# Mutating a minibinder against a VapC family toxin

The surface this binder covers combines exposed hydrophobic side chains, an acidic stretch and accessible backbone groups. It belongs to a type II toxin-antitoxin system VapC family toxin from a Chloroflexota bacterium. All structures and binding effects here are computed, not measured, and may be mistaken.

Target sequence: MTAYIDSSAILAIEFREDGYQGVLDRIGEHEDIVASNLVEAEIRAATAREQRTFNQPLHSNITWIYTNRPLTNEFDRVLRVGYLRGADLWHVAVALYASPDPSQISFITLDTRQRNVARELGFQT

Starting binder: DETLERVLGEHKAMRKEIIEEYKEQMATGKSPQGLNKEEMIAFFKTRMTNITKPINFVKALMASQ

Folding the sequences together gives this model.
């Protein structure tokens, strides 16, 4: 089973925020962890703001998704289900791009609105 | 950390299950994905490579503290 991981889940582990143990358990249930490169940007920004060094081994252990076309159709599918702001919309759209059948992918996030939209699309949450 | 130990134990068990699955499919020649022998070898090699990534990911995040 593959899981798309959102930056909120990664940051909860790194900063030991409430719920981080549950994220570790979810990661442990999967054979592969995927993310779009926006996740790297979000993690690097948060790490720099907290004056920490970016965790380079983290980069080496995510399977990165690089899109080769606009995700116009994926954005439309997501927004028909519910509103998400741009970054959150992008993450769900990339997950659809990576697997047009959402039932085959978990979407790991601590953002409730994002999780609800992903669940309605058929992702495992 | 008890959570990390639990996650590592679960992944060790998952790794063993994948190896047993591979052995059975190679012995019977039957693939649920309809793969031939060469495709089965490549499929399981990829799974075994990928399964190390979530663990190394967790270790890297926990060690940053």
């Amino acid at each position: 089973m593959t899981a798309y991981i959102d930056s909120s889940a990664i940051l909860a582990i790194e900063f030991r925020e409430d719920g981080y143990q549950g994220v570790l358990d979810r990661i442990g249930e999967h054979e592969d962890i995927v993310a779009s490169n926006l996740v790297e940007a979000e993690i690097r920004a948060a790490t720099a703001r907290e004056q920490r060094t970016f965790n380079q081994p983290l980069h080496s252990n995510i399977t990165w998704i690089y899109t080769n076309r606009p995700l116009t159709n994926e954005f439309d599918r997501v927004l028909r289900v519910g509103y998400l702001r741009g970054a959150d919309l992008w993450h769900v759209a990339v997950a659809l791009y990576a697997s047009p059948d959402p039932s085959q992918i978990s979407f790991i996030t601590l953002d409730t609105r994002q999780r609800n939209v992903a669940r309605e699309l058929g992702f495992q949450t | 950390d008890e959570t990390l130990e639990r996650v590592l134990g679960e992944h060790k068990a998952m790794r063993k299950e994948i190896i047993e699955e591979y052995k059975e499919q190679m012995a019977t020649g039957k693939s649920p994905q309809g793969l031939n022998k060469e495709e089965m070898i490549a499929f399981f090699k990829t799974r075994m490579t990928n399964i190390t990534k979530p663990i190394n990911f967790v270790k890297a995040l926990m060690a940053s503290q």

The binder has 65 residues and two helices. Each candidate mutates the parent sequence, meaning the best binder so far, and is compared with it.

## R47H/N50K/K53H

Problem: In helix 2, R47 forms a salt bridge with target E31, while N50 and K53 hydrogen-bond to target D32 and T63. Does R47H/N50K/K53H undermine the parent's predicted binding?

Solution: Yes, it does, and no reliable pose emerges. Disrupted polar pairing is a plausible cause, but no single mutation can be blamed.

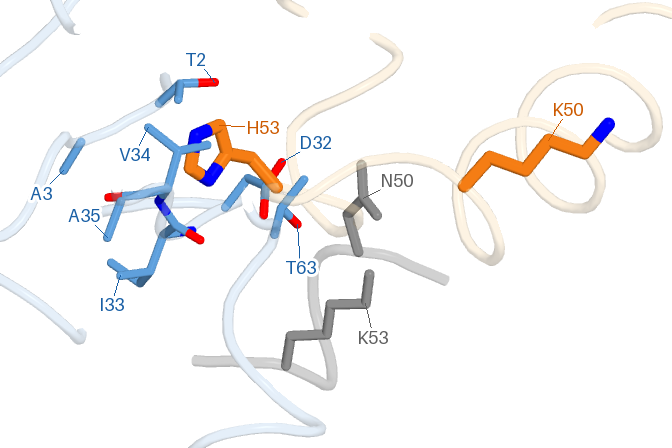
K53H and N50K laid onto the parent's pose near target D32 and T63, with old side chains gray, new ones orange and target residues blue. Each close-up shows one of several predicted models, with close polar atoms joined by dashes; some don't hold up in repeat predictions, and the text doesn't count them.

## F57P

Problem: F57 in helix 2 nestles among target I5, I10, I27, L58 and I62. Would F57P make the binder better?

Solution: Probably not; it looks worse, with no dependable pose. Proline likely both vacates the hydrophobic pocket and distorts the helix.

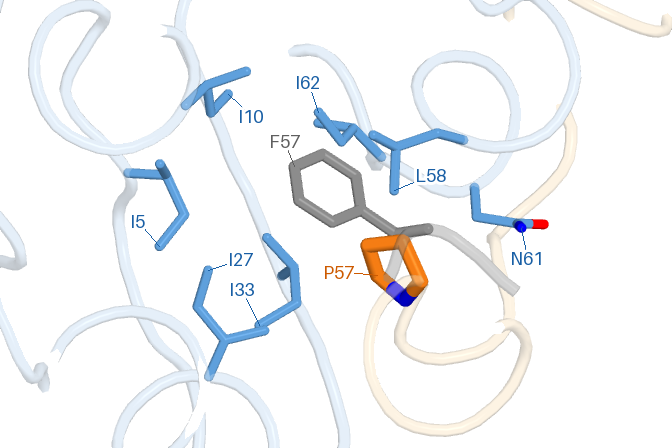
F57P with target I5, I10, I27, L58 and I62.

## S64H

Problem: S64, ending helix 2, grazes target E14 and N55. Is predicted binding with S64H increased, decreased or unchanged?

Solution: Essentially unchanged, so the parent stays. Histidine hydrogen-bonds to target T53 and touches N55, but such peripheral contacts may be worth little.

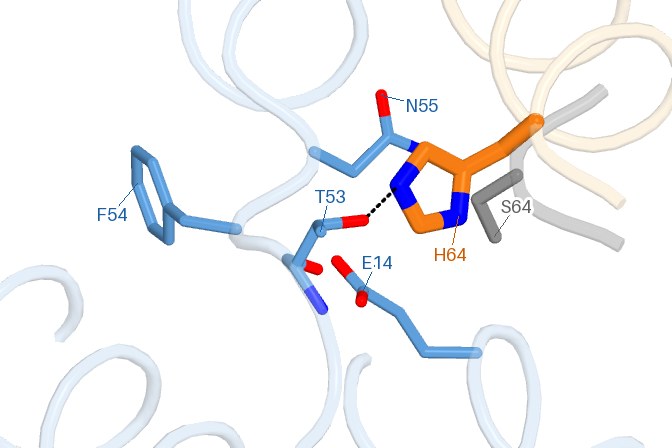
S64H with target E14, T53 and N55.

## Q65F

Problem: The binder's terminal Q65 hydrogen-bonds to the backbone of target E14 and touches R16. Might Q65F be expected to bind more poorly?

Solution: No; binding should be similar, and the parent stays. Phenylalanine keeps only the target R16 contact, suggesting the hydrogen bond is dispensable.

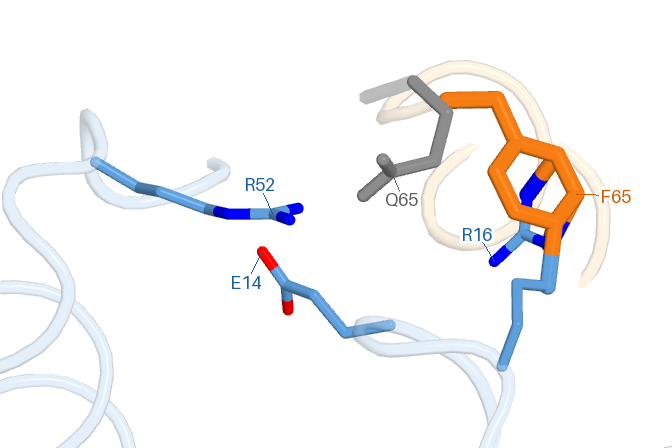
Q65F with target E14 and R16.

## P54N/N56Y/M62D

Problem: In helix 2, P54 lies against target E31, D32 and I33, N56 against N61, and M62 against R16 and L24. Does P54N/N56Y/M62D improve predicted binding over the parent?

Solution: No, it declines, and the pose becomes uncertain. Two nonpolar side chains turn polar, which may cost hydrophobic contact, though the three effects are inseparable.

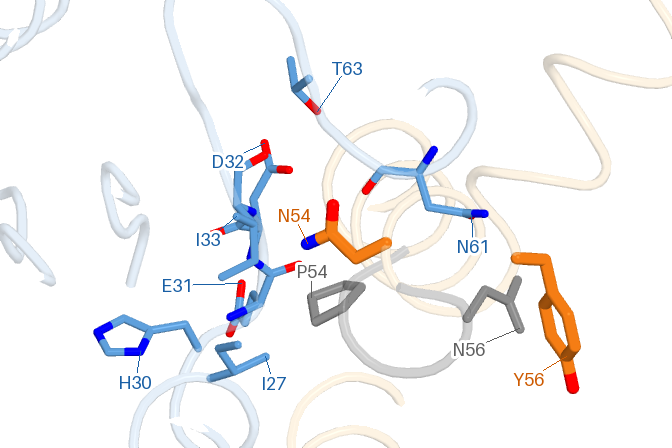
P54N and N56Y laid onto the parent's pose near target D32, I33 and N61.

## H11R/R47H/A60N

Problem: H11 in helix 1 hydrogen-bonds to the target backbone at G28 and H30. Binder R47 pairs with target E31, and A60 meets target N55 and P57. Which way would H11R/R47H/A60N move binding?

Solution: Downward, most likely; the model cannot place the binder confidently. Any of these three disturbed sites could be responsible.

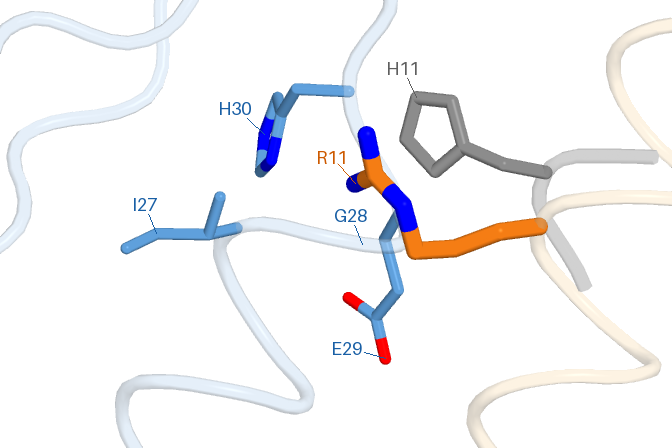
H11R laid onto the parent's pose near target G28 and H30.

## I51W/F57P

Problem: I51 in helix 2 shares a backbone hydrogen bond with target E31, and F57 fills the hydrophobic pocket. Does I51W/F57P undermine predicted binding?

Solution: Yes, and no trustworthy pose remains. F57P does this alone, so tryptophan's effect is unknown.

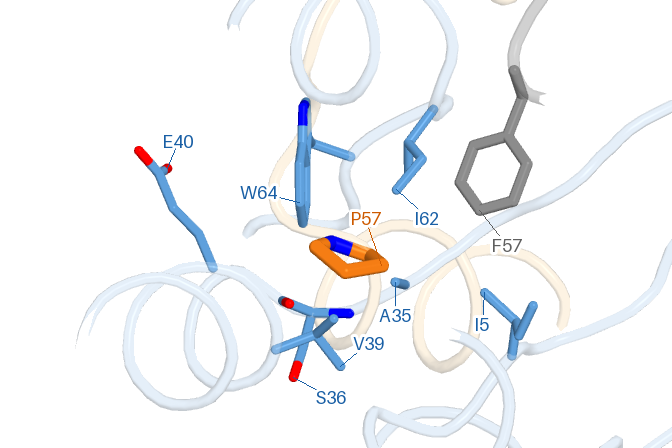
F57P laid onto the parent's pose near target I5 and I62.

## F57N

Problem: Binder F57 contacts the target's cluster of isoleucines and leucine. Would F57N make the binder better?

Solution: Probably not; it looks worse and lacks a convincing pose. Asparagine spares the backbone proline's constraint, so the shared problem is probably losing a large hydrophobic side chain.

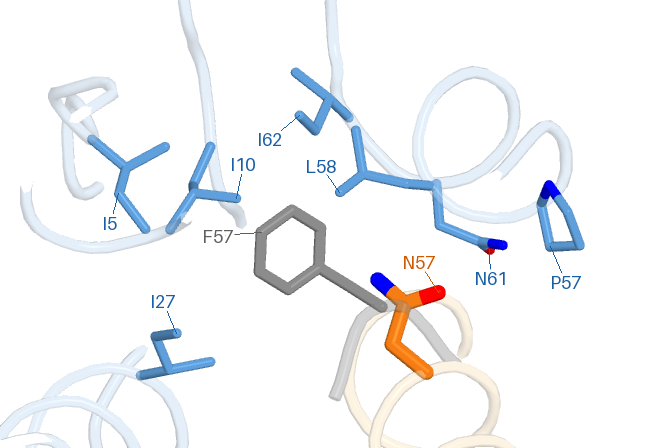
F57N laid onto the parent's pose near target I10, I27, L58 and I62.

## R47K

Problem: Binder R47 forms a salt bridge with target E31. Is predicted binding with R47K increased, decreased or unchanged?

Solution: Decreased, with the pose unresolved. Lysine retains the charge, so arginine's reach and multiple hydrogen-bond donors may matter.

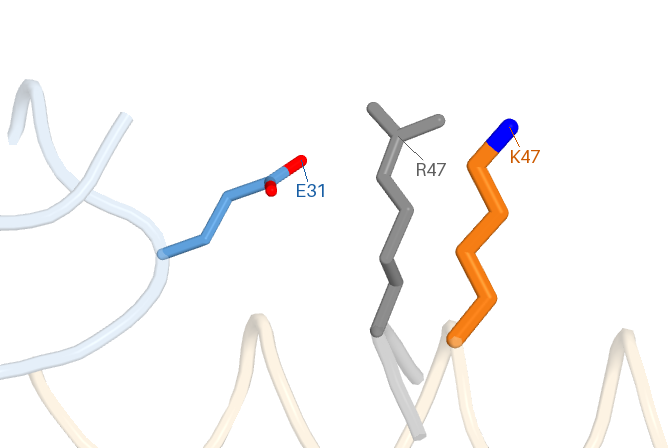
R47K with target E31.

## L61K

Problem: L61 in helix 2 rests against target I10, I13 and L58. Might L61K be expected to bind more poorly?

Solution: Yes, poorer binding is expected, and no firm pose appears. Burying a charge among hydrophobic residues is probably costly.

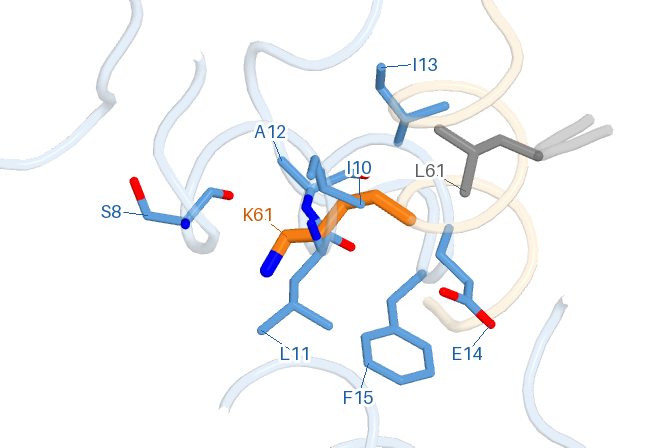
L61K laid onto the parent's pose near target I10 and I13.

## D1A/H11N

Problem: Binder D1 has no steady target contact, while H11 hydrogen-bonds to the target backbone and covers G28. Does D1A/H11N improve predicted binding?

Solution: No, it declines, leaving the placement doubtful. Losing the histidine ring is the likelier cause, though neither mutation is tested alone.

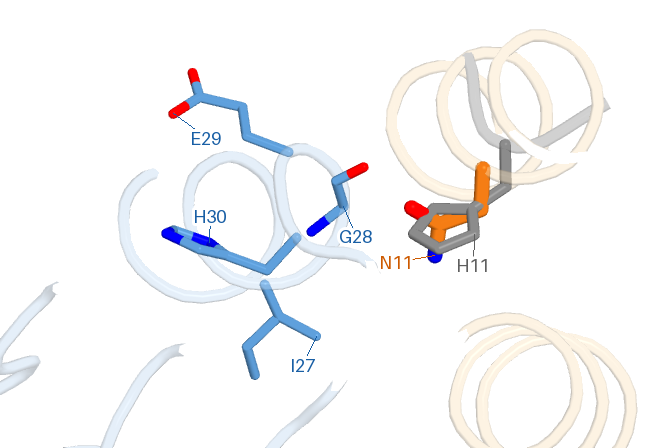
H11N laid onto the parent's pose near target G28 and H30.

## A13E/V58L

Problem: A13 in helix 1 makes no lasting target contact; V58 in helix 2 touches target L24 and I27. Which way would A13E/V58L move binding?

Solution: Upward, most likely, and this candidate becomes the parent. Binder E13 stays clear of the target, while binder L58 touches target I27. Binder D1 gains a hydrogen bond to target Y20 and I51 gains contact with target E31, while F57 loses target I5. The binder may settle differently, but neither mutation earns sole credit.

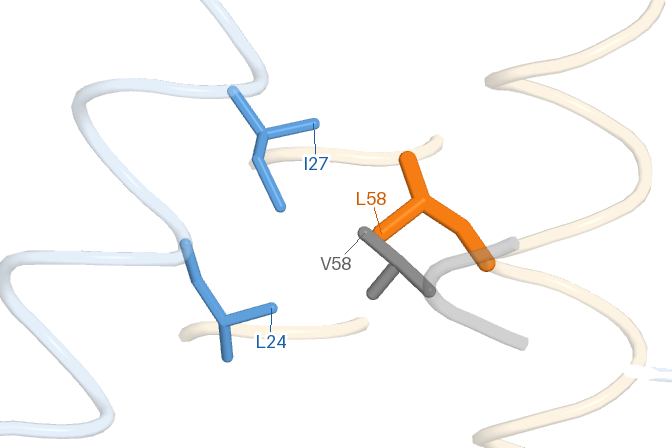
V58L with target L24 and I27.

## V7A/I18V/A60V

Problem: In helix 1, V7 touches target L24 and I18 touches target E31; in helix 2, A60 meets target P57 and L58. Does V7A/I18V/A60V undermine predicted binding?

Solution: No, it keeps pace, and the parent stays. Binder A7 and V18 only brush the target, while V60 retains both partners. New contacts elsewhere, including a hydrogen bond from binder S64 to target N55, may compensate.

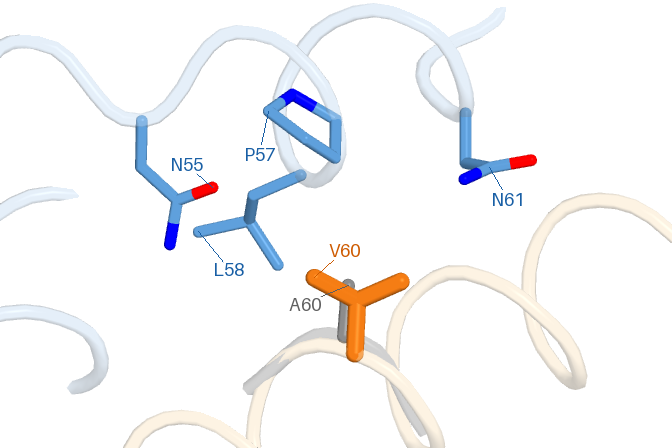
A60V with target P57 and L58.

## H11F

Problem: Binder H11 now hydrogen-bonds to the target backbone at I27 and H30, and covers G28. Would H11F make the binder better?

Solution: Probably, yes, and it is carried forward. Phenylalanine gives up the hydrogen bonds and lies against target I27 and G28. Glycine has no side chain, so a flat ring may fit there better than arginine or asparagine would.

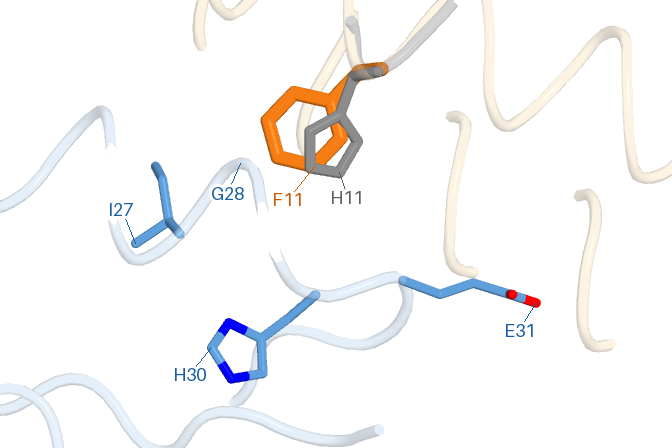
H11F with target I27, G28 and H30.

## R47K/N56Y

Problem: Binder R47 pairs with target E31, and N56 touches target N61. Is predicted binding with R47K/N56Y increased, decreased or unchanged?

Solution: Sharply decreased. Both contacts persist, and only binder I18's contact with target E31 disappears, which hardly explains the drop. R47K's earlier result makes it a suspect, but tyrosine may contribute.

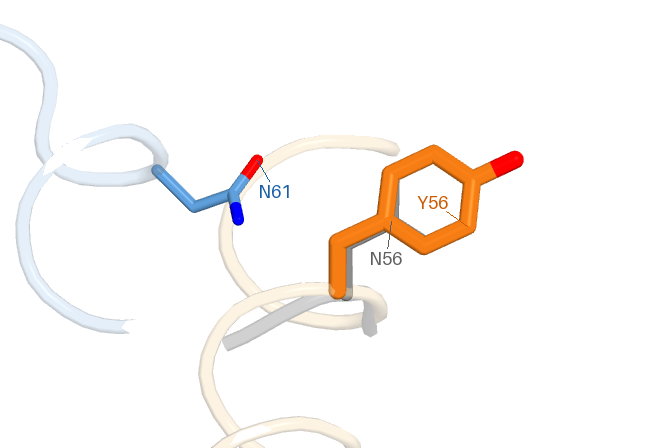
N56Y with target N61.

## E10K

Problem: E10 in helix 1 skims target G28. Might E10K be expected to bind more poorly?

Solution: No; it should bind better, and it becomes the parent. Lysine also only skims G28, but binder M14 gains contact with target E29, and N50 hydrogen-bonds to target D32. The charge reversal plausibly suits this acidic region, even without a salt bridge.

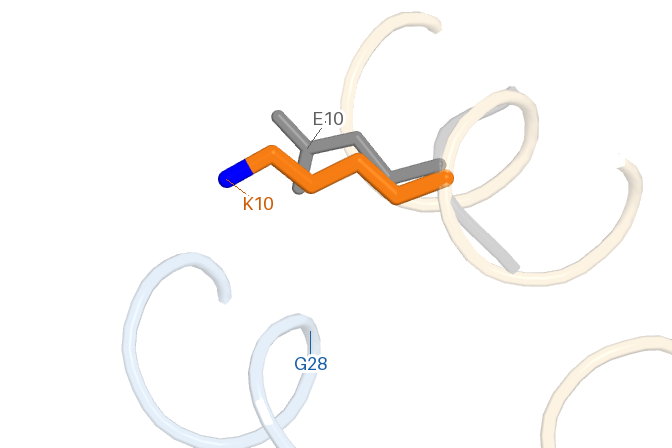
E10K with target G28.

## F11H/P54L/L58I

Problem: Binder F11 touches target I27, G28 and I33, P54 touches target I33, and binder L58 grazes target L24. Does F11H/P54L/L58I improve predicted binding?

Solution: Yes, it improves, and all three mutations are kept. H11 regains backbone hydrogen bonds to target I27 and H30, L54 spans target E31, D32 and I33, and I58 brushes target L24 and I27. Binder N56 loses target N61, and L61 loses target R16. Replacing proline may steady helix 2, but the individual contributions are unknown.

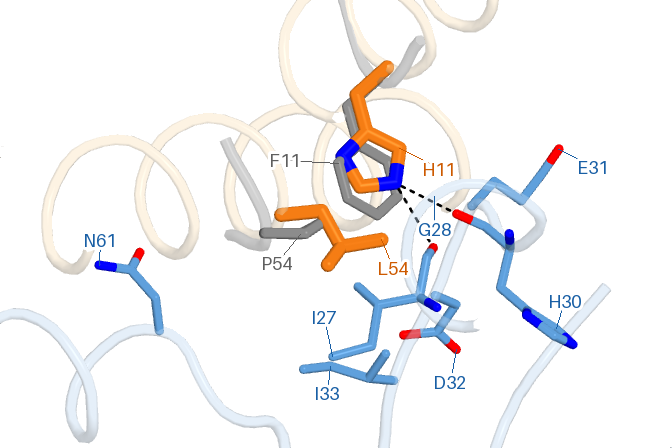
F11H and P54L with target I27, G28, H30, E31, D32 and I33.

## What this target wants from a binder

The best design carries E10K/A13E/P54L/V58I, with H11 restored. It is predicted to bind far better than the start, through a confidently modelled interface.

Final binder: DETLERVLGKHKEMRKEIIEEYKEQMATGKSPQGLNKEEMIAFFKTRMTNITKLINFIKALMASQ

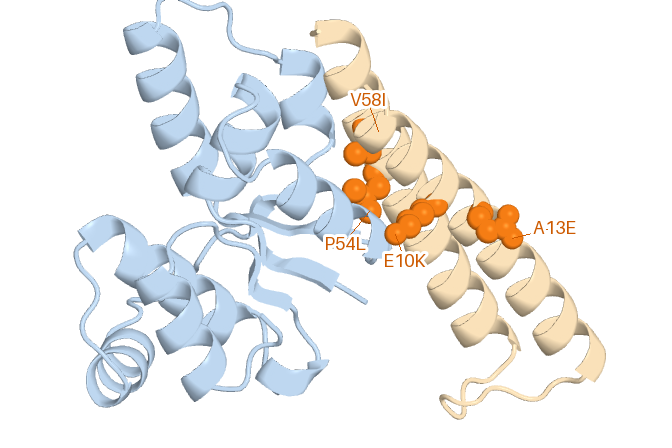
The final complex, with the target pale blue, the binder pale orange and side chains that differ from the start as orange spheres.

The predictions favor large hydrophobic side chains at binder positions 57 and 61, against the target patch around I13 and L58. They favor arginine at 47 for target E31, a histidine or phenylalanine ring at 11 over target G28, and lysine over glutamate at 10. Leucine at 54 and isoleucine at 58 suit the modelled interface, although both arrive alongside other mutations.

The predictions argue against proline or asparagine at 57, lysine at 61, and even the conservative R47K. Binder positions 64 and 65 appear tolerant, with little to gain from the mutations tried.